The binder covers a largely helical surface of phospholipase D from Rhodospirillales, where a patch of alanine, valine, leucine and isoleucine side chains is bordered by charged residues and loops. The binder is a 70-residue minibinder that meets this surface with two helices.

Target sequence: MRAALLAVALLAPLPTLAGQTVSLEALCFTPGGDCTGVIVDQIGAAQRQVLVQAYNFTDAAIVKALIDAKRRGVDVQVVIDRVNVCAEDKPVCRASGAVAAGLIARAGIPLSVDRKEKIAHNKVMVIDGHRVITGSFNFSQSAQKANAENLLVIEDEATARRYAENWRLHQGHSQEYQDR

Starting binder sequence: DLLDEIIDIIFKFQEKESDLENKIDELEKDEDGDKEELKEAKKQLKKTQKMMLKFFKLFKKVAKEEEEEQ

Folding the sequences together gives this model.
Amino acid sequence: MRAALLAVALLAPLPTLAGQTVSLEALCFTPGGDCTGVIVDQIGAAQRQVLVQAYNFTDAAIVKALIDAKRRGVDVQVVIDRVNVCAEDKPVCRASGAVAAGLIARAGIPLSVDRKEKIAHNKVMVIDGHRVITGSFNFSQSAQKANAENLLVIEDEATARRYAENWRLHQGHSQEYQDR
Amino acid sequence: DLLDEIIDIIFKFQEKESDLENKIDELEKDEDGDKEELKEAKKQLKKTQKMMLKFFKLFKKVAKEEEEEQ
Repeated sequence: MRAALLAVALLAPLPTLAGQTVSLEALCFTPGGDCTGVIVDQIGAAQRQVLVQAYNFTDAAIVKALIDAKRRGVDVQVVIDRVNVCAEDKPVCRASGAVAAGLIARAGIPLSVDRKEKIAHNKVMVIDGHRVITGSFNFSQSAQKANAENLLVIEDEATARRYAENWRLHQGHSQEYQDR
Repeated sequence: DLLDEIIDIIFKFQEKESDLENKIDELEKDEDGDKEELKEAKKQLKKTQKMMLKFFKLFKKVAKEEEEEQ
């Protein structure tokens, strides 16, 4: 009568899911902060890619920064809401929105219009696959001059990848901007 | 270059448009406001918007000519 030797199984602890930590490269509020300047500086530092997902897309300094990035050879791609363009059957034509879209398209920047969503309401840029600009701040002069807004610049590759995936989802059902 | 100069002109008109829109908003909130000043500000806004579109038409023309030279 002798009990069999039982091997002591080492119970490895299950991996614990840790909370995600990100670097906050900028935090900007209007009125008081120069949030347009933060955005322009981030675009100016871009090396490889800028993905833009916008509701109101009218700000001259931001448009110029994107055109300048394209001229440097940065892969700039833009998705905008229908509010920025004149439709044949919905002629809401604003000078600033129509001019901004036209300048982007004429610069050779791929521009798509999201007509599937009721409102394409994001205010997002994904830069170089590791940086995200987000918040309430439309890419418009009103956001800088007239509104109370917040703007964050997040440094995190996993976060940027998730935002880029969402950008591709909405671009995938968007239609190429028609100039004229 | 010329395209950049035209873009800068367009953006100066956009800044003027923004300033006029803010001025009109302030005048409309003032119940004792000057009706003629409000009317003039709205007239200037419309003129500014027309000028912006005119320079955008010029931009498109110049951009097309540069493409054809290549």

Every structure described here, and every gain, loss or tie, is computed rather than measured. Each round makes one substitution in the running best, which at first is the starting binder.

## Round 1: Leu53Val

Q: Is Leu53Val an upgrade?

A: No, it is predicted to be more of a sidegrade, so leucine stays. Leu53, on the binder's second helix, rests against target Ala95. Valine is shorter and also hydrophobic, but the variant cannot be placed reliably on the target, so contacts cannot explain the tie.

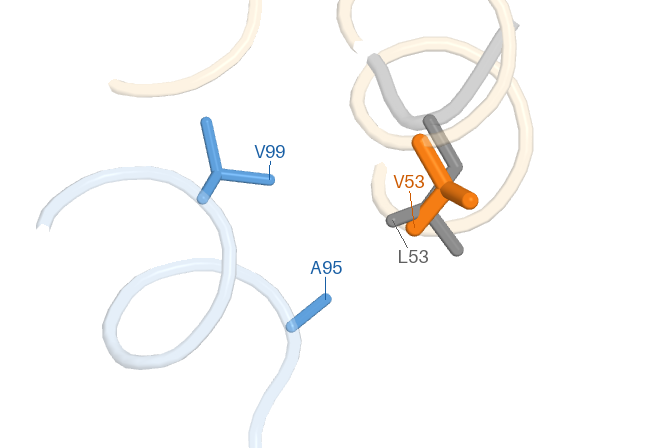
Leu53Val beside target Ala95 and Val99, with the old side chain gray, the new one orange and target residues blue. These views use one predicted model apiece and draw its polar contacts as dashes; the text follows the consensus of the predictions, so the two can differ.

## Round 2: Asp19Glu

Q: If the running best acquires Asp19Glu, which direction would binding move?

A: Probably nowhere; the prediction stays flat, and aspartate remains. Asp19, on the binder's first helix, forms a salt bridge with target Lys145. The longer glutamate keeps the charge but finds no lasting partner, which suggests that this bridge contributes little.

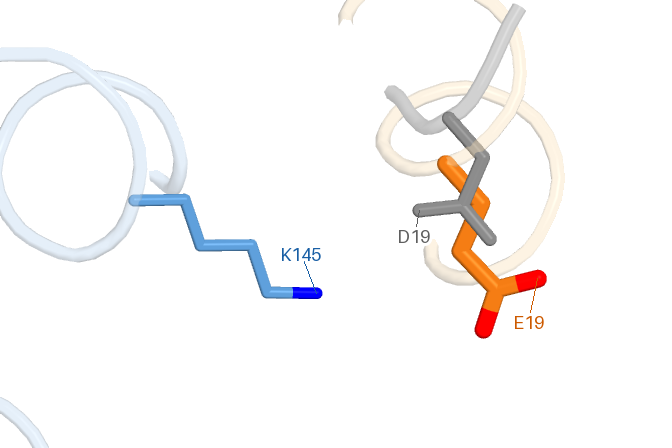
Asp19Glu with target Lys145.

## Round 3: Phe56Met

Q: Does the Phe56Met variant hold on to the target more tightly?

A: Seemingly yes, by a large predicted margin, and it becomes the running best. On the second helix, Phe56 lies against target Val99, Gly102 and Leu103. Methionine keeps the last two and trades Val99 for Arg106, with which it also makes a backbone hydrogen bond.

The binder shifts: its Asp1 and Leu3 reach target Arg71, and its Asp4 meets target Lys64. Binder Phe11, Gln14 and Glu17 lose contacts with target Lys64, Ala60 and Ser96, respectively. A flexible side chain may let the helices settle in a way that a rigid ring prevents.

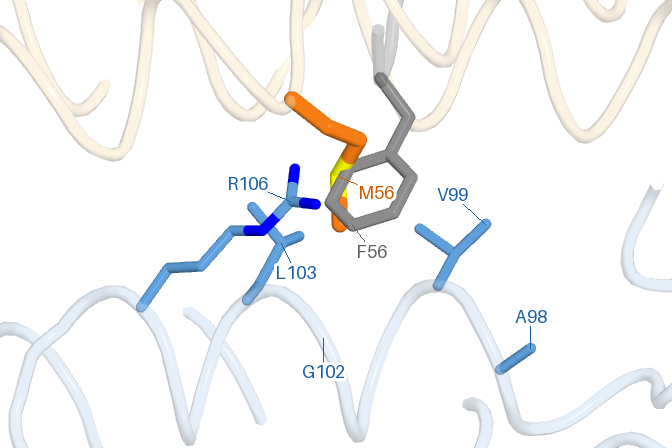
Phe56Met among target Ala98, Val99, Gly102, Leu103 and Arg106.

## Round 4: Leu3Thr

Q: Summarise the binding consequence of Leu3Thr.

A: Reduced binding is predicted, so leucine stays. Near the start of the first helix, Leu3 leans on target Arg71, which the smaller, polar threonine only grazes. The binder moves, and its Phe11 leaves target Val63 and Leu103. Leucine's nonpolar reach probably helps hold this end in place.

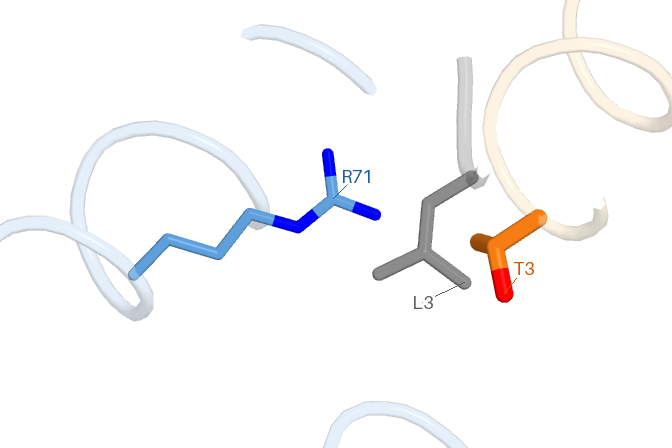
Leu3Thr with target Arg71.

## Round 5: Met56Tyr

Q: Is Met56Tyr an upgrade?

A: No, it is a large predicted downgrade and is dropped. Tyrosine touches target Val99, Gly102 and Leu103 and hydrogen-bonds to target Asp179, but gives up methionine's hold on target Arg106. The contacts that binder Asp1, Leu3 and Asp4 gained in round 3 also vanish. Both aromatic residues trail methionine, suggesting that a ring fits poorly here.

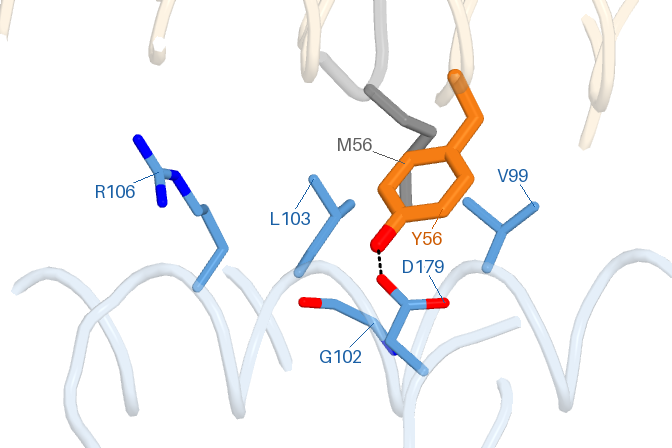
Met56Tyr among target Val99, Gly102, Leu103, Arg106 and Asp179.

## Round 6: Met56Gly

Q: Suppose the running best acquires Met56Gly. Which way would binding move?

A: Downward, the prediction says, so methionine stays. Glycine loses the contacts with target Gly102, Leu103 and Arg106 and merely brushes Val99 as the binder shifts. Avoiding a ring is evidently not enough: the site seems to need filling, and glycine may also destabilise the helix.

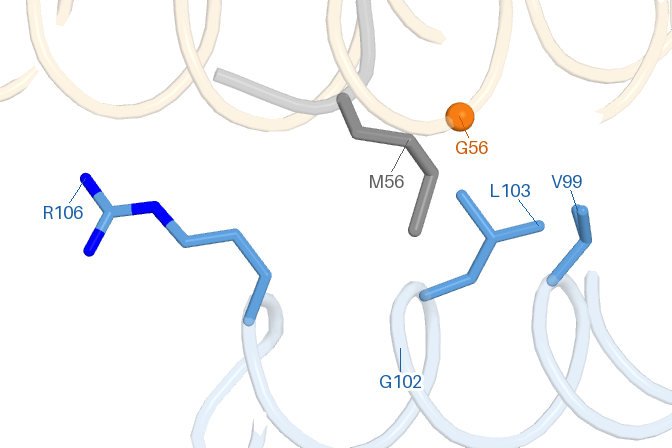
Met56Gly with target Val99, Gly102, Leu103 and Arg106.

## Round 7: Lys60Trp

Q: Does the Lys60Trp variant grip the target more tightly?

A: Seemingly not; its modelled grip loosens sharply, and lysine is retained. From the second helix, Lys60 lies along target Arg106 and forms a salt bridge with target Asp179. Tryptophan preserves only the former contact, and binder Phe11 slips off target Val63 and Leu103. Lost charge and added bulk could both contribute.

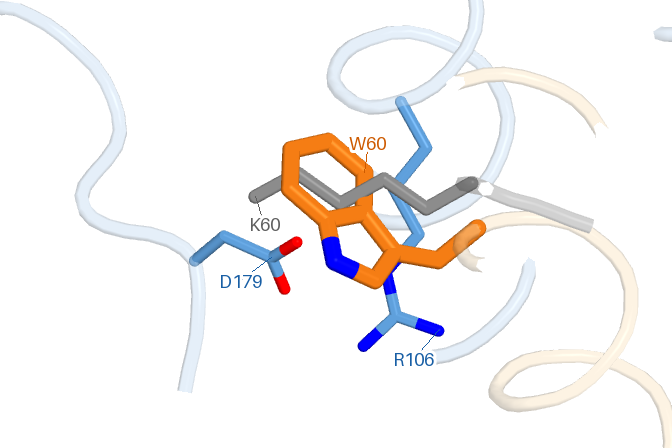
Lys60Trp with target Arg106 and Asp179.

## Round 8: Asp8Asn

Q: Summarise what Asp8Asn does to binding.

A: Predicted binding is essentially unaltered, and aspartate stays. On the first helix, Asp8 forms a salt bridge with target Lys64. Asparagine, similar in shape but neutral, hydrogen-bonds to the same lysine, so a polar partner appears to suffice.

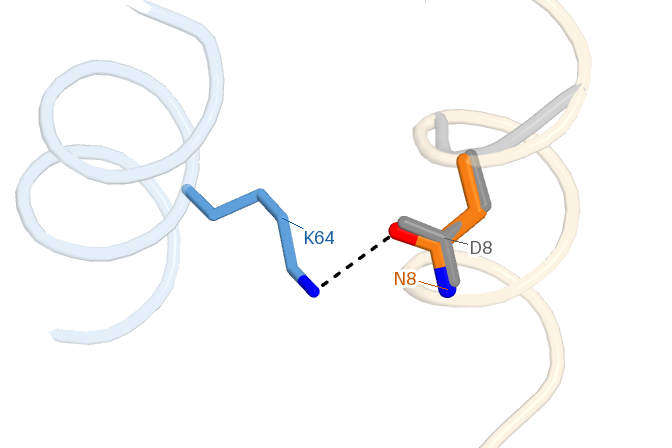
Asp8Asn with target Lys64.

## Round 9: Ala63Asp

Q: Is Ala63Asp an upgrade?

A: No, a steep downgrade is predicted, so alanine stays. Ala63, on the second helix, scarcely reaches target Arg106, whereas aspartate forms a salt bridge with it. However, the binder shifts, separating its Asp1 and Leu3 from target Arg71 and its Asp4 from target Lys64. The new charge pair seems to cost more elsewhere than it earns locally.

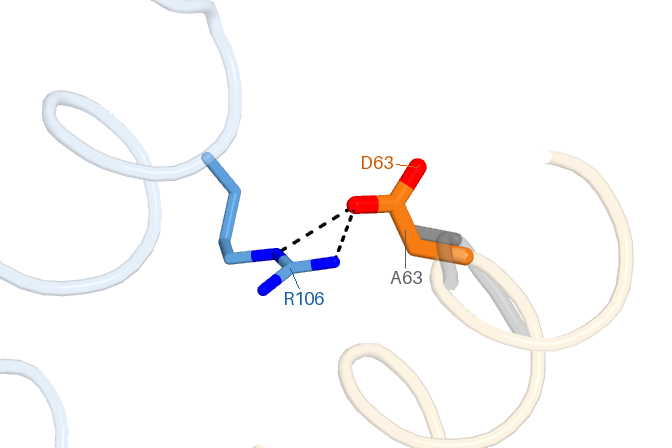
Ala63Asp with target Arg106, the old binder overlaid on the new pose.

## Round 10: Phe59Ile

Q: If the running best takes on Phe59Ile, where would binding go?

A: Downward, by the computed estimate, and phenylalanine remains. Phe59 reaches from the second helix to target Ile67, Leu103, Arg106 and Ala107. Isoleucine maintains no contact, and the repositioned binder loses the bridge from its Asp8 to target Lys64. Hydrophobicity apparently needs the ring's reach and breadth to be useful here.

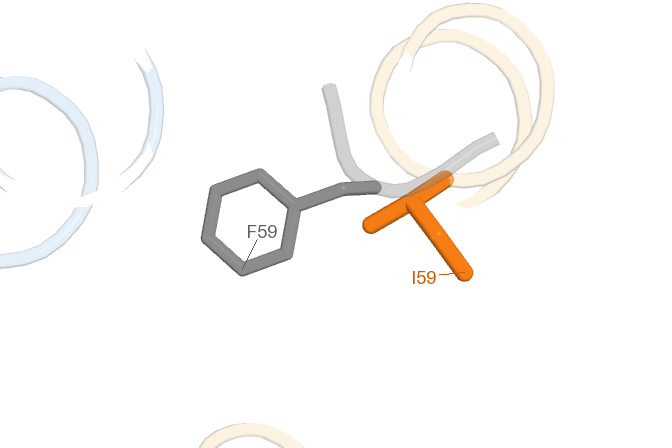
Phe59Ile, the old binder overlaid on the new pose, with no target residue near enough to draw.

## Round 11: Glu66Arg

Q: Does the Glu66Arg variant hold the target more firmly?

A: Seemingly not; its predicted grip is far looser, and it is discarded. Late in the second helix, Glu66 forms a salt bridge with target Arg71. Arginine puts a positive charge near that same residue, and binder Leu3 loses contact with it as the pose changes. Replacing attraction with repulsion is the likely cause.

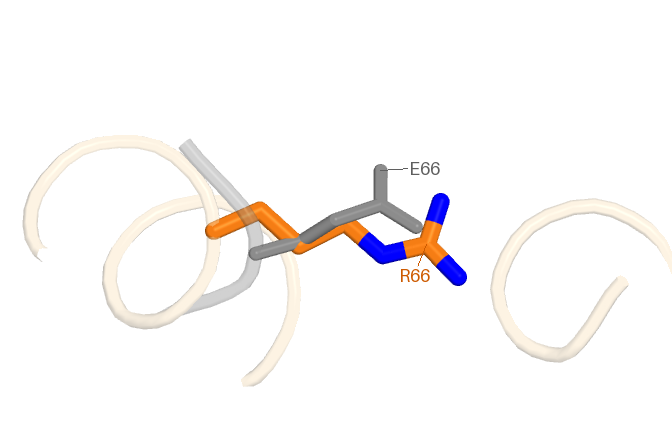
Glu66Arg, the old binder overlaid on the new pose, with no target residue close enough to show.

## Round 12: Gln14Ile

Q: Summarise the binding consequence of Gln14Ile.

A: Binding is computed to be about the same, so glutamine stays. In the running best, Gln14 on the first helix hydrogen-bonds to the backbone of target Ser96 and touches Val99. Isoleucine simply rests on Ser96. The binder shifts, losing contacts at its Asp1, Leu3 and Asp4 while gaining others at its Phe11, Glu17 and Ser18. These changes may roughly cancel.

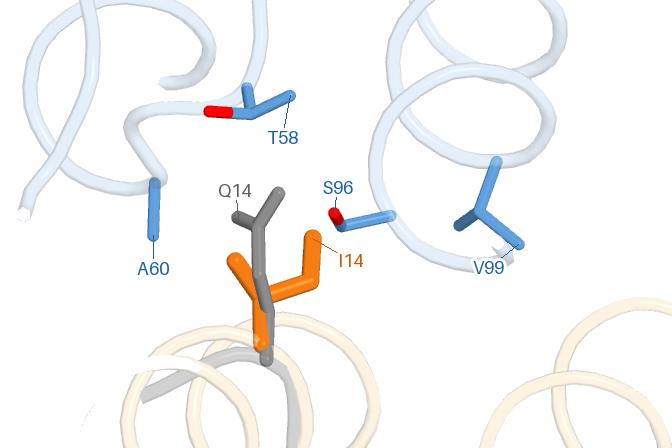
Gln14Ile with target Thr58, Ala60, Ser96 and Val99, the old binder overlaid on the new pose.

## Round 13: Gln49Ala

Q: Is Gln49Ala an upgrade?

A: No, it is a major predicted downgrade and is not kept. Gln49, on the second helix, only skims target Val92 and Arg94, and alanine just brushes target Ala95. Farther away, binder Glu67 loses its salt bridge with target Lys70. These modest changes do not readily explain so large a drop.

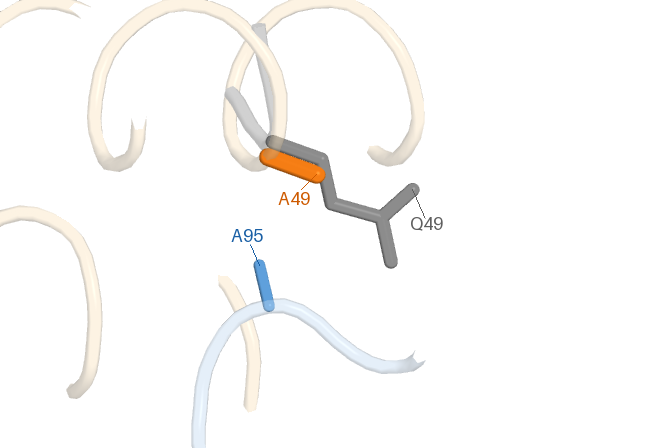
Gln49Ala with target Ala95, the old binder overlaid on the new pose.

## Round 14: Ile7Met

Q: Were the running best to acquire Ile7Met, which direction would binding move?

A: Far downward, according to the prediction, so isoleucine stays. Ile7, on the first helix, nestles against target Lys64, Ile67 and Leu103. Methionine retains only Leu103, and binder Asp1, Leu3 and Asp4 lose contacts as the pose changes. This site seems to prefer a compact, branched shape to the flexibility that suits binder position 56.

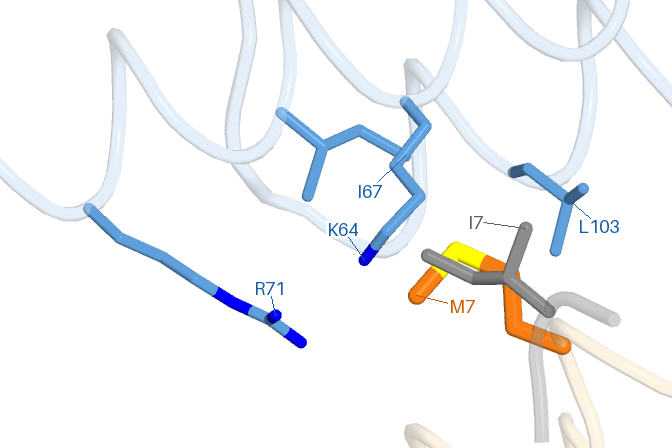
Ile7Met among target Lys64, Ile67, Arg71 and Leu103.

## Round 15: Phe59Gln

Q: Does the Phe59Gln variant hold on more tightly?

A: Seemingly not; its predicted grip weakens greatly, and phenylalanine is kept. No dependable pose emerges, so glutamine's contacts are unknown. A polar amide is plausibly a poor replacement for a ring covering target Ile67, Leu103, Arg106 and Ala107, a job that even hydrophobic isoleucine fails to do.

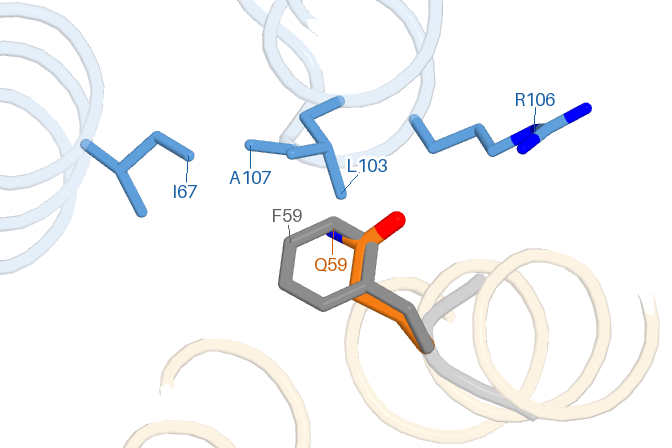
Phe59Gln with target Ile67, Leu103, Arg106 and Ala107.

## Round 16: Gln14Lys

Q: Summarise the effect of Gln14Lys on binding.

A: Enhanced binding is predicted, and this variant becomes the running best. Lysine gives up glutamine's hydrogen bond to the backbone of target Ser96 but stays against target Val99, which isoleucine does not. Its hydrocarbon stem may cover the valine while its charged tip stays in water, though no new contact accounts for the gain.

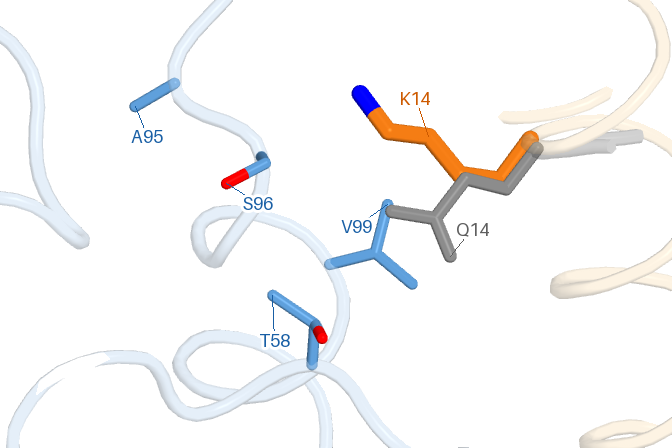
Gln14Lys with target Thr58, Ala95, Ser96 and Val99.

## Round 17: Glu66Asp

Q: Is Glu66Asp an upgrade?

A: No, more of a predicted sidegrade, so glutamate stays. The shorter aspartate preserves the salt bridge with target Arg71. Taken with round 11, this suggests that charge matters more than length at this position.

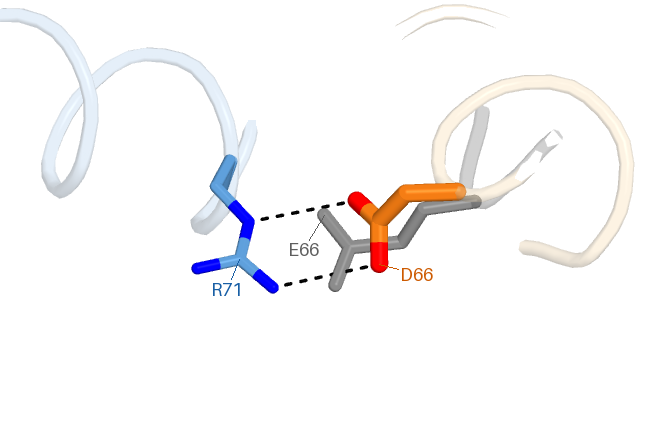
Glu66Asp with target Arg71.

## Round 18: Phe11Tyr

Q: If the running best acquires Phe11Tyr, which way would binding move?

A: Probably nowhere; the estimate stays flat, and phenylalanine remains. On the first helix, Phe11 covers target Ala60, Val63, Val99 and Leu103. Tyrosine loses Val63, keeps the others and hydrogen-bonds to the backbone of target Thr58. Binder Ile10 also moves from target Leu103 to Val99. The added bond may just offset the altered packing.

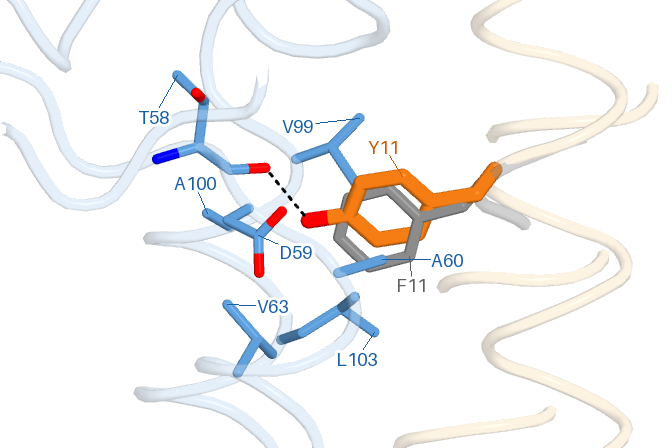
Phe11Tyr among target Thr58, Ala60, Val63, Val99 and Leu103.

## The design and its target

The overall best carries Phe56Met+Gln14Lys and is predicted to bind far better than the starting binder, with a confidently modelled interface.

Its sequence: DLLDEIIDIIFKFKEKESDLENKIDELEKDEDGDKEELKEAKKQLKKTQKMMLKFMKLFKKVAKEEEEEQ

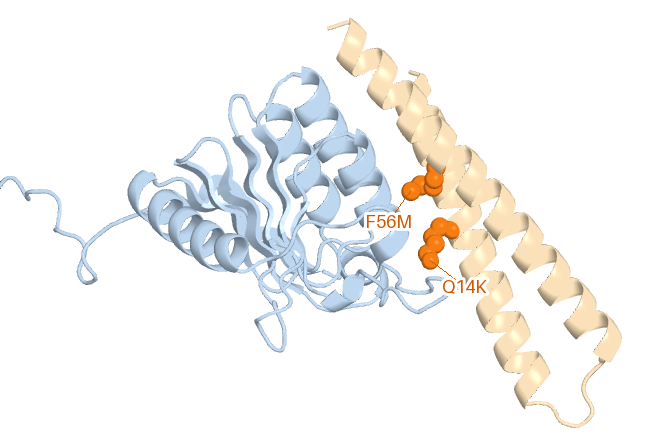
The whole complex, with the target pale blue, the binder pale orange and the side chains from Phe56Met+Gln14Lys as orange spheres.

The predictions favor a closely fitted hydrophobic core around target Leu103, built from binder Ile7, Ile10, Phe11, Met56 and Phe59. Among the residues tried, position 7 prefers branched isoleucine, 11 accepts either aromatic ring, 56 prefers flexible methionine, and 59 prefers phenylalanine. Beside this core, they favor Leu3 against target Arg71 and Lys14 against target Val99.

At the rim, they favor an acid of either length at binder position 66 for target Arg71, lysine at 60 for target Asp179, and a polar partner at 8 for target Lys64. They also favor keeping binder Gln49, for unclear reasons.

They argue against a ring or glycine at binder position 56, smaller or polar replacements at 3 and 59, tryptophan at 60, aspartate at 63 and a positive charge at 66. In these models, an extra hydrogen bond or salt bridge is no assurance of improvement, especially when the start of the binder's first helix loses its hold on target Lys64 and Arg71.